# Design review: a minibinder for the NrdR ATP-cone domain

The target is the ATP-cone domain of the transcriptional repressor NrdR from Streptomyces coelicolor.

Target sequence: LMVVKRSGVTEPFSRTKVINGVRKACQGRPVTEDALAQLGQRVEEAVRATGSAELTTHDVGLAILGPLQELDLVAYLRFASVYRAFDSLED

Starting binder: MSKSEKKLIKAYQKAFLKNEDAIIKKFAKYPGYDEDNISDDEYDGNDDIIDHIISVISPFVKSFLKKYKKENQ

Computed backbone of the complex, before any changes:
């Protein structure tokens, strides 16, 4: 599974990168490393279940938002602001 | 997602968009910032630009939530 950056460069999907990015969004929040690891696993399982050989970094970010919202609302708002992905929150 | 959570998130989106230009200007103070590539290249917690972005947005989120709780108790 490859992640395609806007520049066109590809890299292998990394659960560690997901966890590290979410950890930063959780700064100062009551979120354990175990919860971060579980979120990273959940995100990896979801992206691999698509069966796609490639995803954009935007697709990865969107896959993080649902699990993150369940984990910590403050971290979710911080993370969603980075992606500026508010347009699909209609329900 | 609960009705109250949807309402809060929509209120946050409105507040963010109203202040977006000022927020983006603060993001852009990081050397090498590229507004068009931030979501592609910088979600990775191993990059110092993510630390900068979080430091900018965190007080905004905190201030919003404090005001929102007052108005919706």
């Amino acid at each position: 599974l490859m992640v395609v950056k806007r520049s066109g460069v590809t890299e292998p999907f990394s659960r560690t990168k997901v966890i590290n990015g979410v950890r930063k969004a959780c700064q100062g929040r009551p979120v354990t490393e175990d919860a971060l690891a579980q979120l990273g696993q959940r995100v990896e399982e979801a992206v691999r279940a698509t069966g796609s050989a490639e995803l954009t970094t935007h697709d990865v970010g969107l896959a993080i938002l649902g699990p993150l919202q369940e984990l910590d609302l403050v971290a979710y708002l911080r993370f969603a602001s980075v992606y500026r992905a508010f347009d699909s929150l209609e329900d | 997602m609960s009705k109250s959570e949807k309402k809060l998130i929509k209120a946050y989106q409105k507040a963010f968009l109203k202040n977006e230009d000022a927020i983006i200007k603060k993001f852009a103070k990081y050397p090498g910032y590229d507004e068009d590539n931030i979501s592609d290249d910088e979600y990775d917690g191993n990059d110092d630009i993510i630390d900068h972005i979080i430091s900018v947005i965190s007080p905004f989120v905190k201030s919003f939530l404090k005001k929102y709780k007052k108005e919706n108790q």

Every structure described here, and every gain, loss or neutral effect, is a computational estimate rather than a measurement.

## Helices 2 and 3 against target R6, K24 and V82

Step 1 makes D36A in binder helix 2 and I50V in helix 3. D36 hydrogen-bonds through its backbone to target R6, and I50 rests against target K24. Predicted affinity is higher, and this design becomes the incumbent. A36 lies against R6, while V50 keeps the K24 contact. Small nonpolar groups may be enough to meet the hydrocarbon stems of these basic residues, though neither substitution can be credited alone.

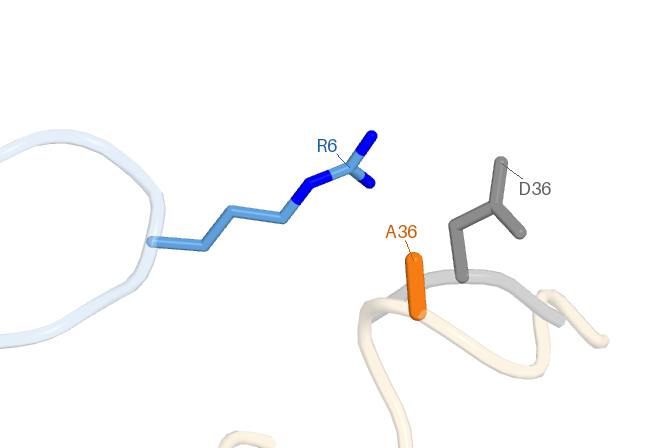
D36A beside target R6, with the old side chain in gray, the new one in orange and the target in blue. Dashes in these pictures mark polar contacts in a single prediction; some don't hold up in repeat predictions, and the text doesn't count them.

Step 2 changes helix 3 with I53V and S58A. I53 touches target V82, and S58 hydrogen-bonds to target R78. The pair is predicted to be beneficial and is carried forward. V53 still reaches V82, A58 sits against R78, and binder I38 gains contact with V82. The serine's hydrogen bond appears dispensable, and smaller side chains may let the helix settle more comfortably.

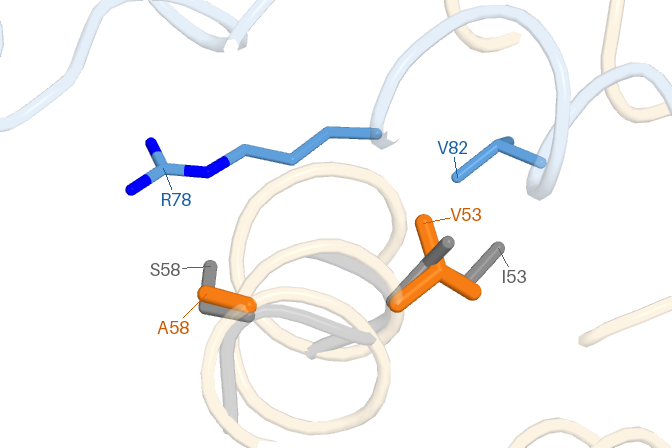
I53V and S58A with target R78 and V82.

Step 3 combines E5T in helix 1 with S39H in helix 2. E5 hydrogen-bonds to target Q69 and touches L73; S39 lies among target T57, H58 and Y83, hydrogen-bonding to T57. The effect is predicted to be neutral, so the incumbent stays. H39 exchanges the T57 bond for bonds to Y83, while T5 loses Q69 and only grazes L73. Gains and losses may cancel.

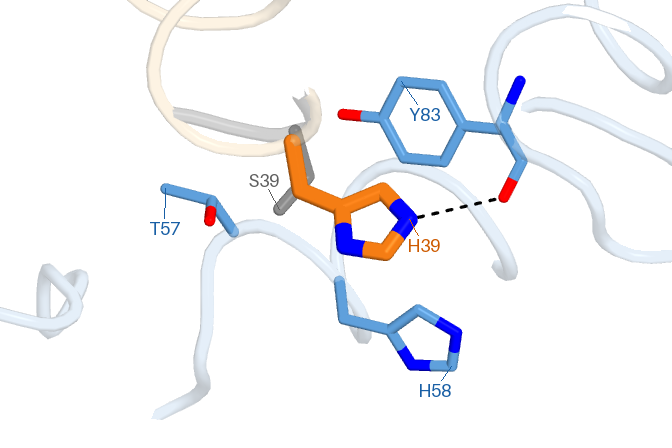
S39H among target T57, H58 and Y83.

Step 4 tries I54M and K66E in helix 3. I54 only brushes target K24, A25, R78 and V82, and K66 has no lasting target contact. Predicted affinity is about the same, and neither is kept. M54 makes firmer contact with A25 and V82, while E66 stays off the interface. Losses in helix 1, including binder F16 against target F86, may offset the added packing.

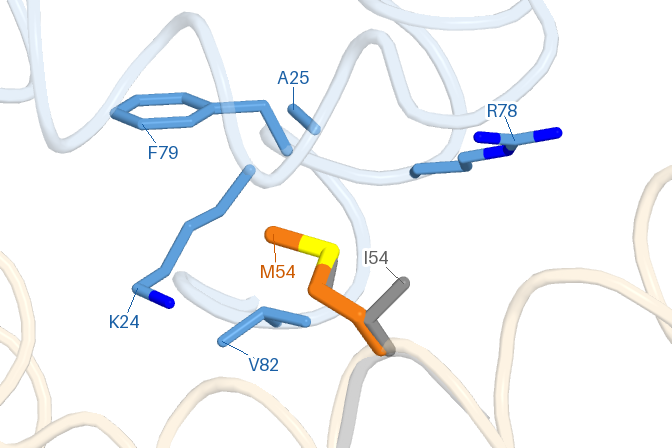
I54M with target K24, A25, R78, F79 and V82.

Step 5 pairs S39H with I54M, replacing the serine bonded to target T57 and the loosely seated isoleucine. The combination is predicted to be harmless, without displacing the incumbent. H39 bonds to the backbone of target Y83, and M54 touches target A25, V82 and Y83. Binder I38 and E42 lose contacts nearby, which suggests that packing is merely redistributed.

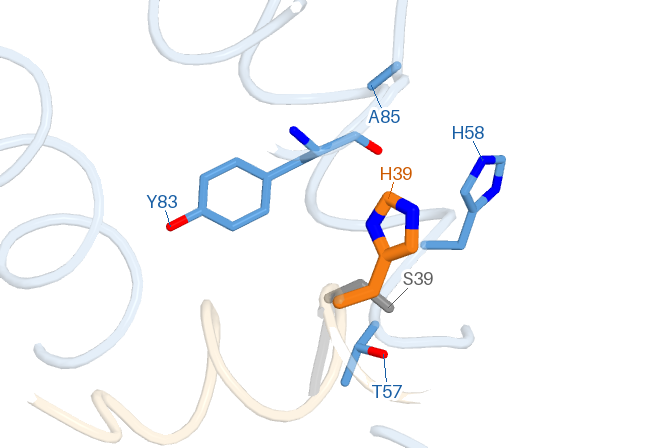
S39H with target T57, H58, Y83 and A85.

## The target's basic residues and the surface around L77

Step 6 introduces D44L in helix 2 and A58D in helix 3. D44 forms salt bridges with target K5 and K17, close to the like charge of target E11; A58 touches target R78. Predicted affinity is much lower, and both are dropped. L44 lies instead against target G21, F79 and Y83, and D58 pairs with R78. The lost lysine bridges are a plausible cost, as is stripping water from a carboxylate at position 58.

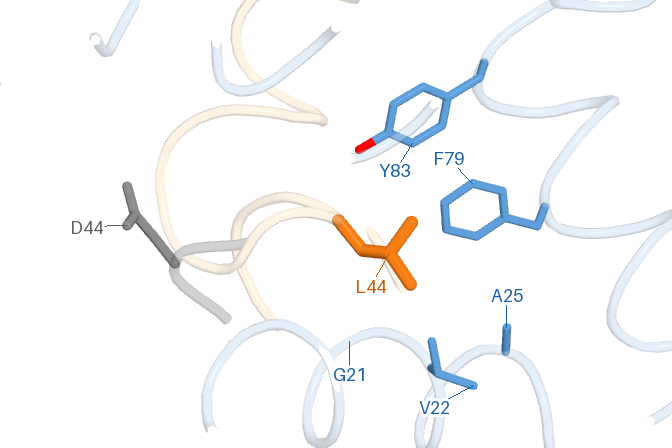
D44L with target G21, V22, A25, F79 and Y83, the old binder overlaid on the new pose.

Step 7 makes Y12M in helix 1 and E35D in helix 2. Y12 rests on target L77 and F86 and hydrogen-bonds to S81, while E35 forms a salt bridge with target R84. This is predicted to be strongly deleterious and is not kept. The binder can no longer be placed reliably, so its new contacts are unknown. Methionine lacks the ring and hydroxyl, and aspartate has a shorter reach; either could remove an anchor.

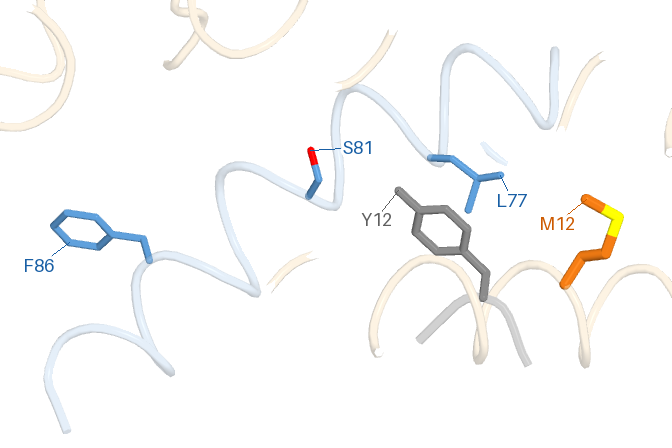
Y12M with target L77, S81 and F86.

Step 8 brings together I38L and S39H in helix 2 and D51N in helix 3. I38 touches target V82, S39 bonds to target T57, and D51 pairs with target K24. The set is predicted to be harmful, leaving the incumbent in place. L38 keeps V82, H39 bonds to target H58, and N51 scarcely reaches target K24 and Q27. The missing salt bridge is a likely contributor, though it is not tested alone.

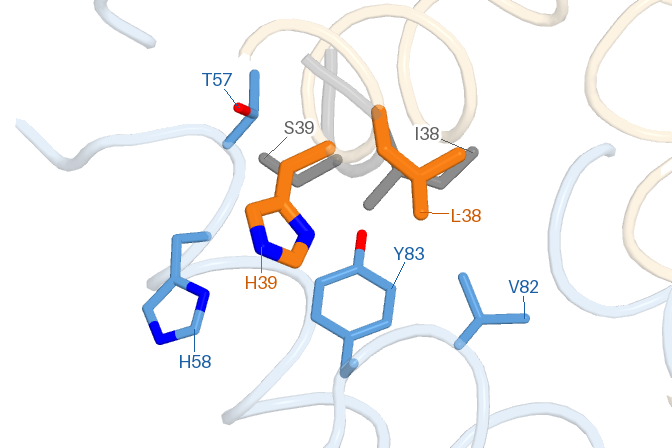
S39H and I38L with target T57, H58, V82 and Y83.

Step 9 tests S39L and D47E. S39 supplies its hydrogen bond to target T57, and D47 in helix 3 forms another salt bridge with target K24. Predicted affinity comes out lower, and the pair is discarded. L39 touches target H58 and Y83 but leaves T57, and E47 has no stable partner. Leucine's side chain cannot hydrogen-bond, and the longer acid may be poorly placed for K24 despite its unchanged charge.

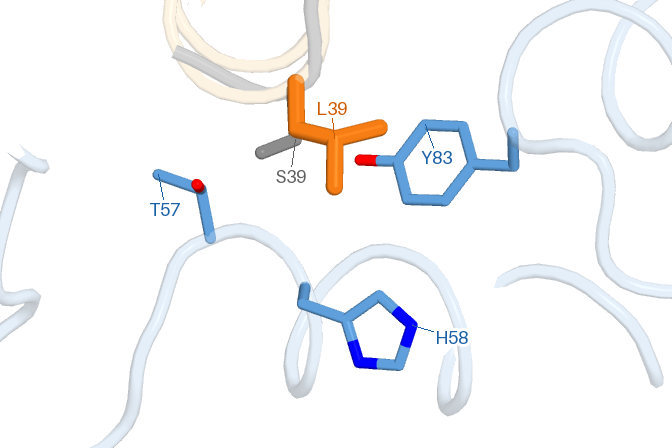
S39L with target T57, H58 and Y83.

Step 10 replaces two aromatics through F27M and Y43Q. F27 in helix 1 touches target V82. Y43 in helix 2 nestles among target V3, K5, K17, T57 and V60 and bonds to the backbone of S14. The change is predicted to be very harmful and is set aside. M27 disengages, and Q43 has only contact with T57 and a backbone hydrogen bond to K17. Emptying the tyrosine's pocket probably matters, and losing F27 may add to the cost.

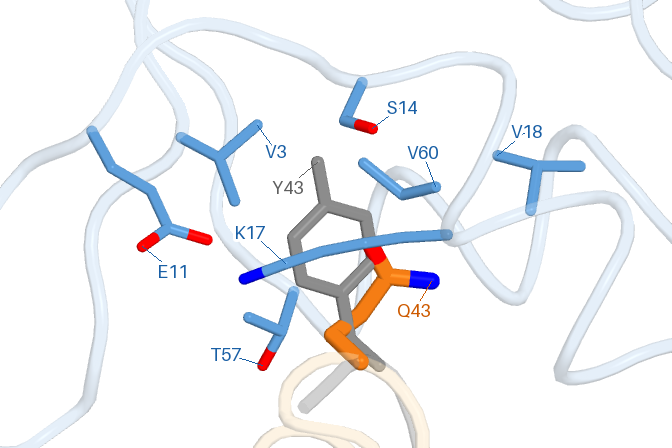
Y43Q with target V3, E11, S14, K17, V18, T57 and V60.

Step 11 combines D44E with V61Y. D44 bridges target K5 and K17, and V61 in helix 3 sits against target L77 and R78. Predicted affinity is far lower, so the incumbent stands. No dependable model of the complex emerges to explain why. Tyrosine may be too bulky for the valine's space, or glutamate may misplace its charge near target E11.

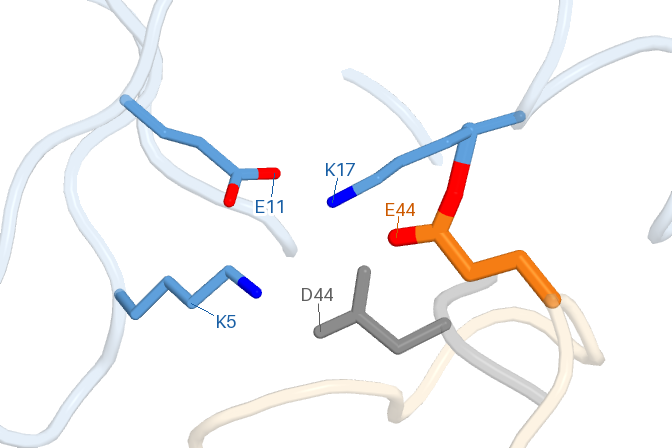
D44E with target K5, E11 and K17, the old binder overlaid on the new pose.

## The target loops at R84 and R6

Step 12 makes I24Y in helix 1 and restores the starting isoleucine with V53I. Binder I24 leans on target R84, and V53 on target V82. The pair is predicted to be highly deleterious and goes no further. Y24 adds a hydrogen bond to R84, and I53 still touches V82. Binder F16 and E35 lose packing against R84, but those losses also occur in neutral steps, so the contacts do not explain the size of the drop.

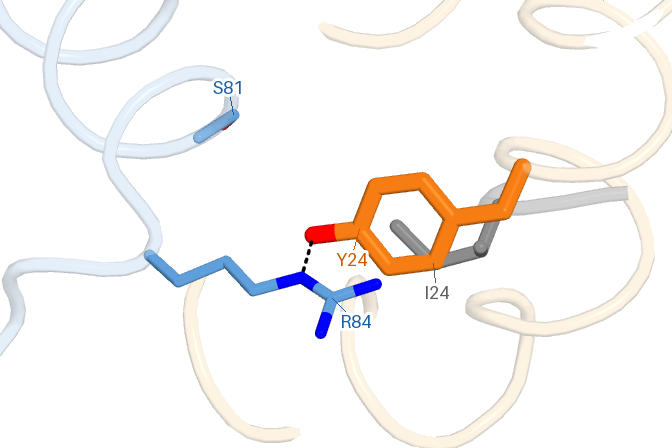
I24Y with target S81 and R84.

Step 13 places A36E and S39H in helix 2, where A36 touches target R6 and S39 bonds to target T57. Predicted affinity is lower than the incumbent's, and neither is retained. E36 gains a salt bridge with R6, while H39 touches target T57, H58 and Y83 without a hydrogen bond. Binder D40 also loses its backbone bond to T57. The new ion pair may not repay these lost bonds.

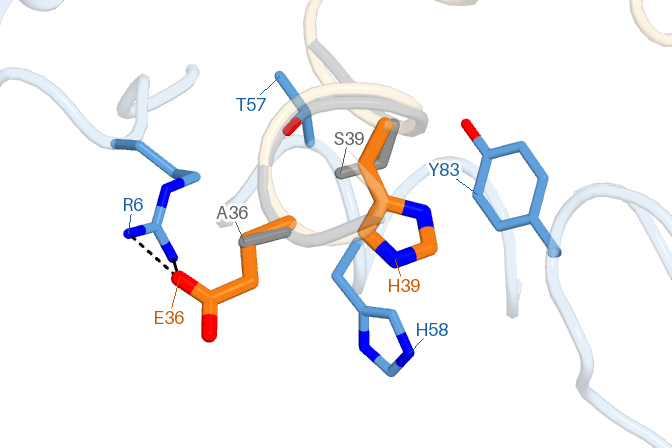
S39H and A36E with target R6, T57, H58 and Y83.

Step 14 joins D21P to S39H. D21 in helix 1 has no persistent target contact, whereas S39 bonds to target T57. The result is predicted to be neutral and is not adopted. P21 remains off the interface, and H39 bonds to the backbone of target Y83, perhaps compensating for the serine's bond. Proline often disrupts helices, but no net penalty shows here.

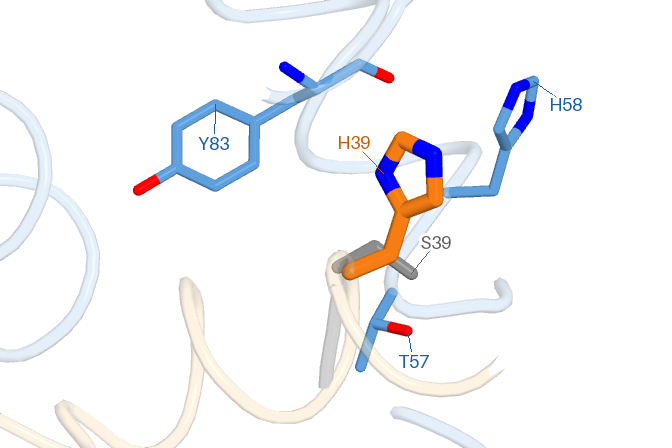
S39H beside target T57, H58 and Y83.

Step 15 moves a charge along helix 2 with N37E and D40N. N37 hydrogen-bonds to target R6; D40 touches target K5 and bonds to T57 and the R6 backbone. The substitutions are predicted to be severely harmful and are rejected. The modelled placement is too uncertain to give new contacts. Asparagine replaces an acceptor oxygen with a donor group, which could upset D40's network, although N37E may share responsibility.

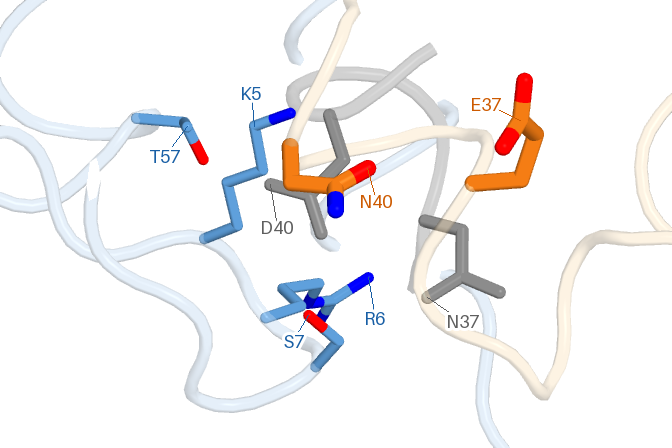
D40N and N37E with target K5, R6, S7 and T57.

## The binder's N-terminal end and the patch around target Y83

Step 16 makes M1K, D51Q and V53W. The terminal M1 touches target Q69; in helix 3, D51 pairs with target K24 and V53 meets target V82. The trio is predicted to be deleterious and is dropped. K1 gains a salt bridge with target E70, Q51 loses the one with K24, and W53 stays on V82. Binder Y12 and Q13 lose their packing on target F86. Both the missing charge and a shift caused by tryptophan's bulk are plausible causes.

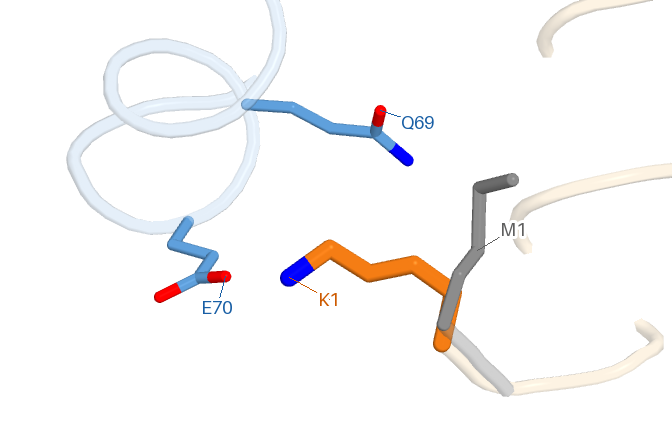
M1K with target Q69 and E70.

Step 17 tries E5T, L17N and D34N. E5 contacts target Q69 and L73, while L17 in helix 1 and D34 in a loop have no regular target partners. Predicted affinity is essentially unchanged, as is the incumbent. T5 only skims Q69 and L73, N17 stays free, and N34 brushes target R6. Together with step 3, this suggests that E5's hydrogen bond contributes little.

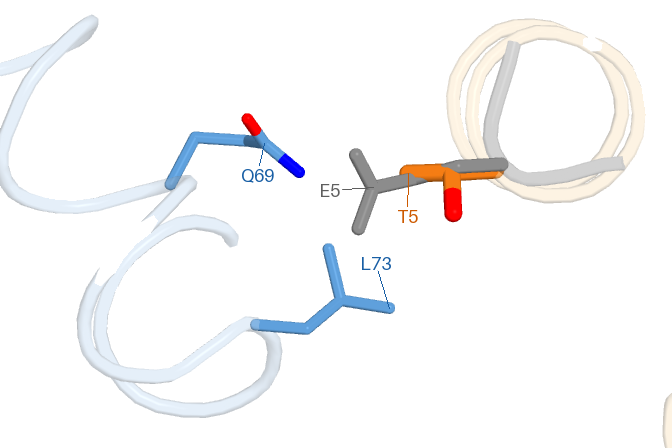
E5T with target Q69 and L73.

Step 18 alters helix 2 with A36E, S39Y and E42F. A36 touches target R6, S39 bonds to target T57, and E42 lies against target G21, F79 and Y83, hydrogen-bonding to Y83. These substitutions are predicted to be neutral together and are not kept. E36 pairs with R6, Y39 bonds to the Y83 backbone, and F42 adds target V82 to its neighbors. Binder F16 loses target R84 and F86, possibly cancelling the gains.

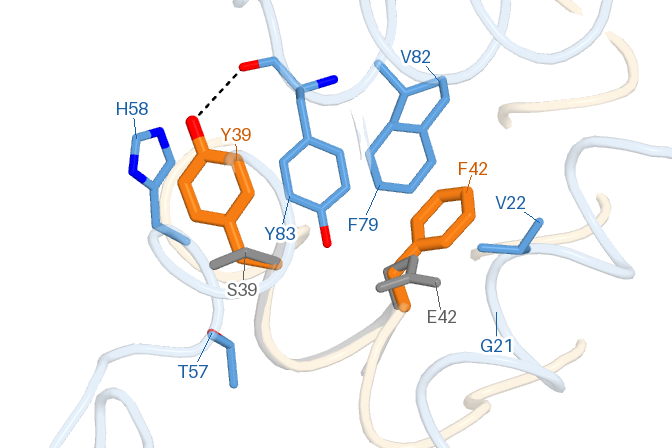
E42F and S39Y with target G21, V22, T57, H58, F79, V82 and Y83.

Step 19 combines S39H, E42I and D48G. S39 bonds to target T57, E42 contacts target G21, F79 and Y83, and D48 in helix 3 has no sustained target contact. The set is predicted to be helpful and becomes the incumbent. H39 bonds to the Y83 backbone, I42 touches only Y83, and binder I57 gains target V82. Since S39H brings no gain in its other combinations, removing an acid from a largely nonpolar patch may matter, but D48G cannot be excluded.

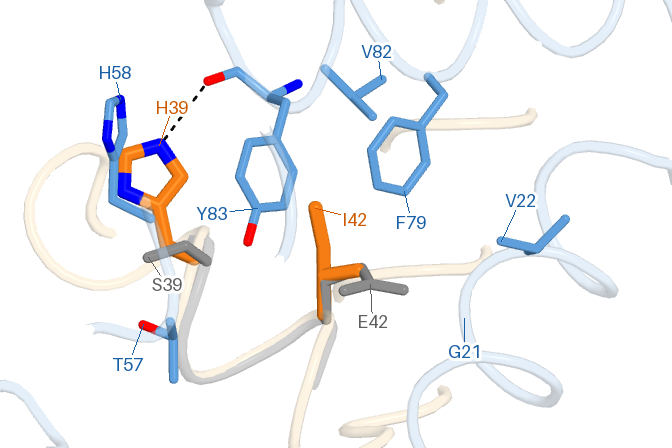
S39H and E42I with target G21, V22, T57, H58, F79, V82 and Y83.

## The whole interface

The best design comes from step 19 and carries D36A, S39H, E42I, D48G, I50V, I53V and S58A. Its predicted affinity is much higher than the starting binder's, and its interface is modelled with confidence.

Final binder: MSKSEKKLIKAYQKAFLKNEDAIIKKFAKYPGYDEANIHDDIYDGNDGIVDHVISVIAPFVKSFLKKYKKENQ

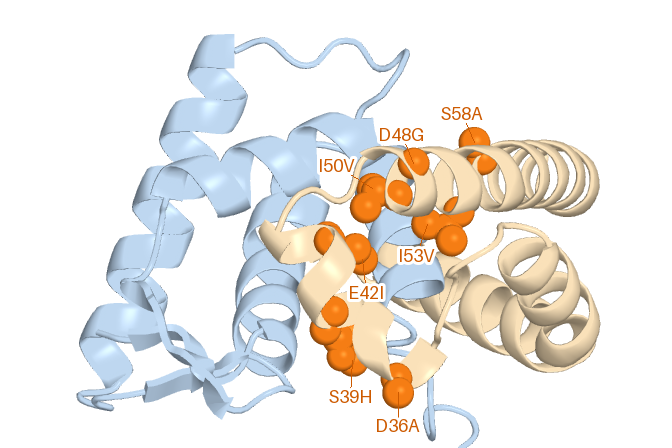
The final complex, with the target in pale blue, the binder in pale orange and side chains that differ from the start as orange spheres.

The predictions favor aromatic anchors supported by precisely placed acids, although every inference rests on grouped substitutions. Binder Y12 covers target L77 and F86, and Y43 fills the pocket beside target K17 and T57, each adding a hydrogen bond. Aspartate is favored at binder position 40 for target R6 and T57, at 44 for target K5 and K17, and at 47 and 51 for target K24. Glutamate at 35 pairs with target R84. Designs that replace these tyrosines, or that lengthen, shorten or neutralize these acids, all have lower predicted affinity.

Between the anchors, the predictions favor modest nonpolar side chains on the binder: alanine at 36 and 58, valine at 50, 53 and 61, and isoleucine at 24 and 42. Position 39 accepts serine, histidine or tyrosine, faring best when it hydrogen-bonds to target T57 or the Y83 backbone. The predictions argue against large aromatics at binder positions 24, 53 and 61, and against giving up an established salt bridge to gain a new one elsewhere.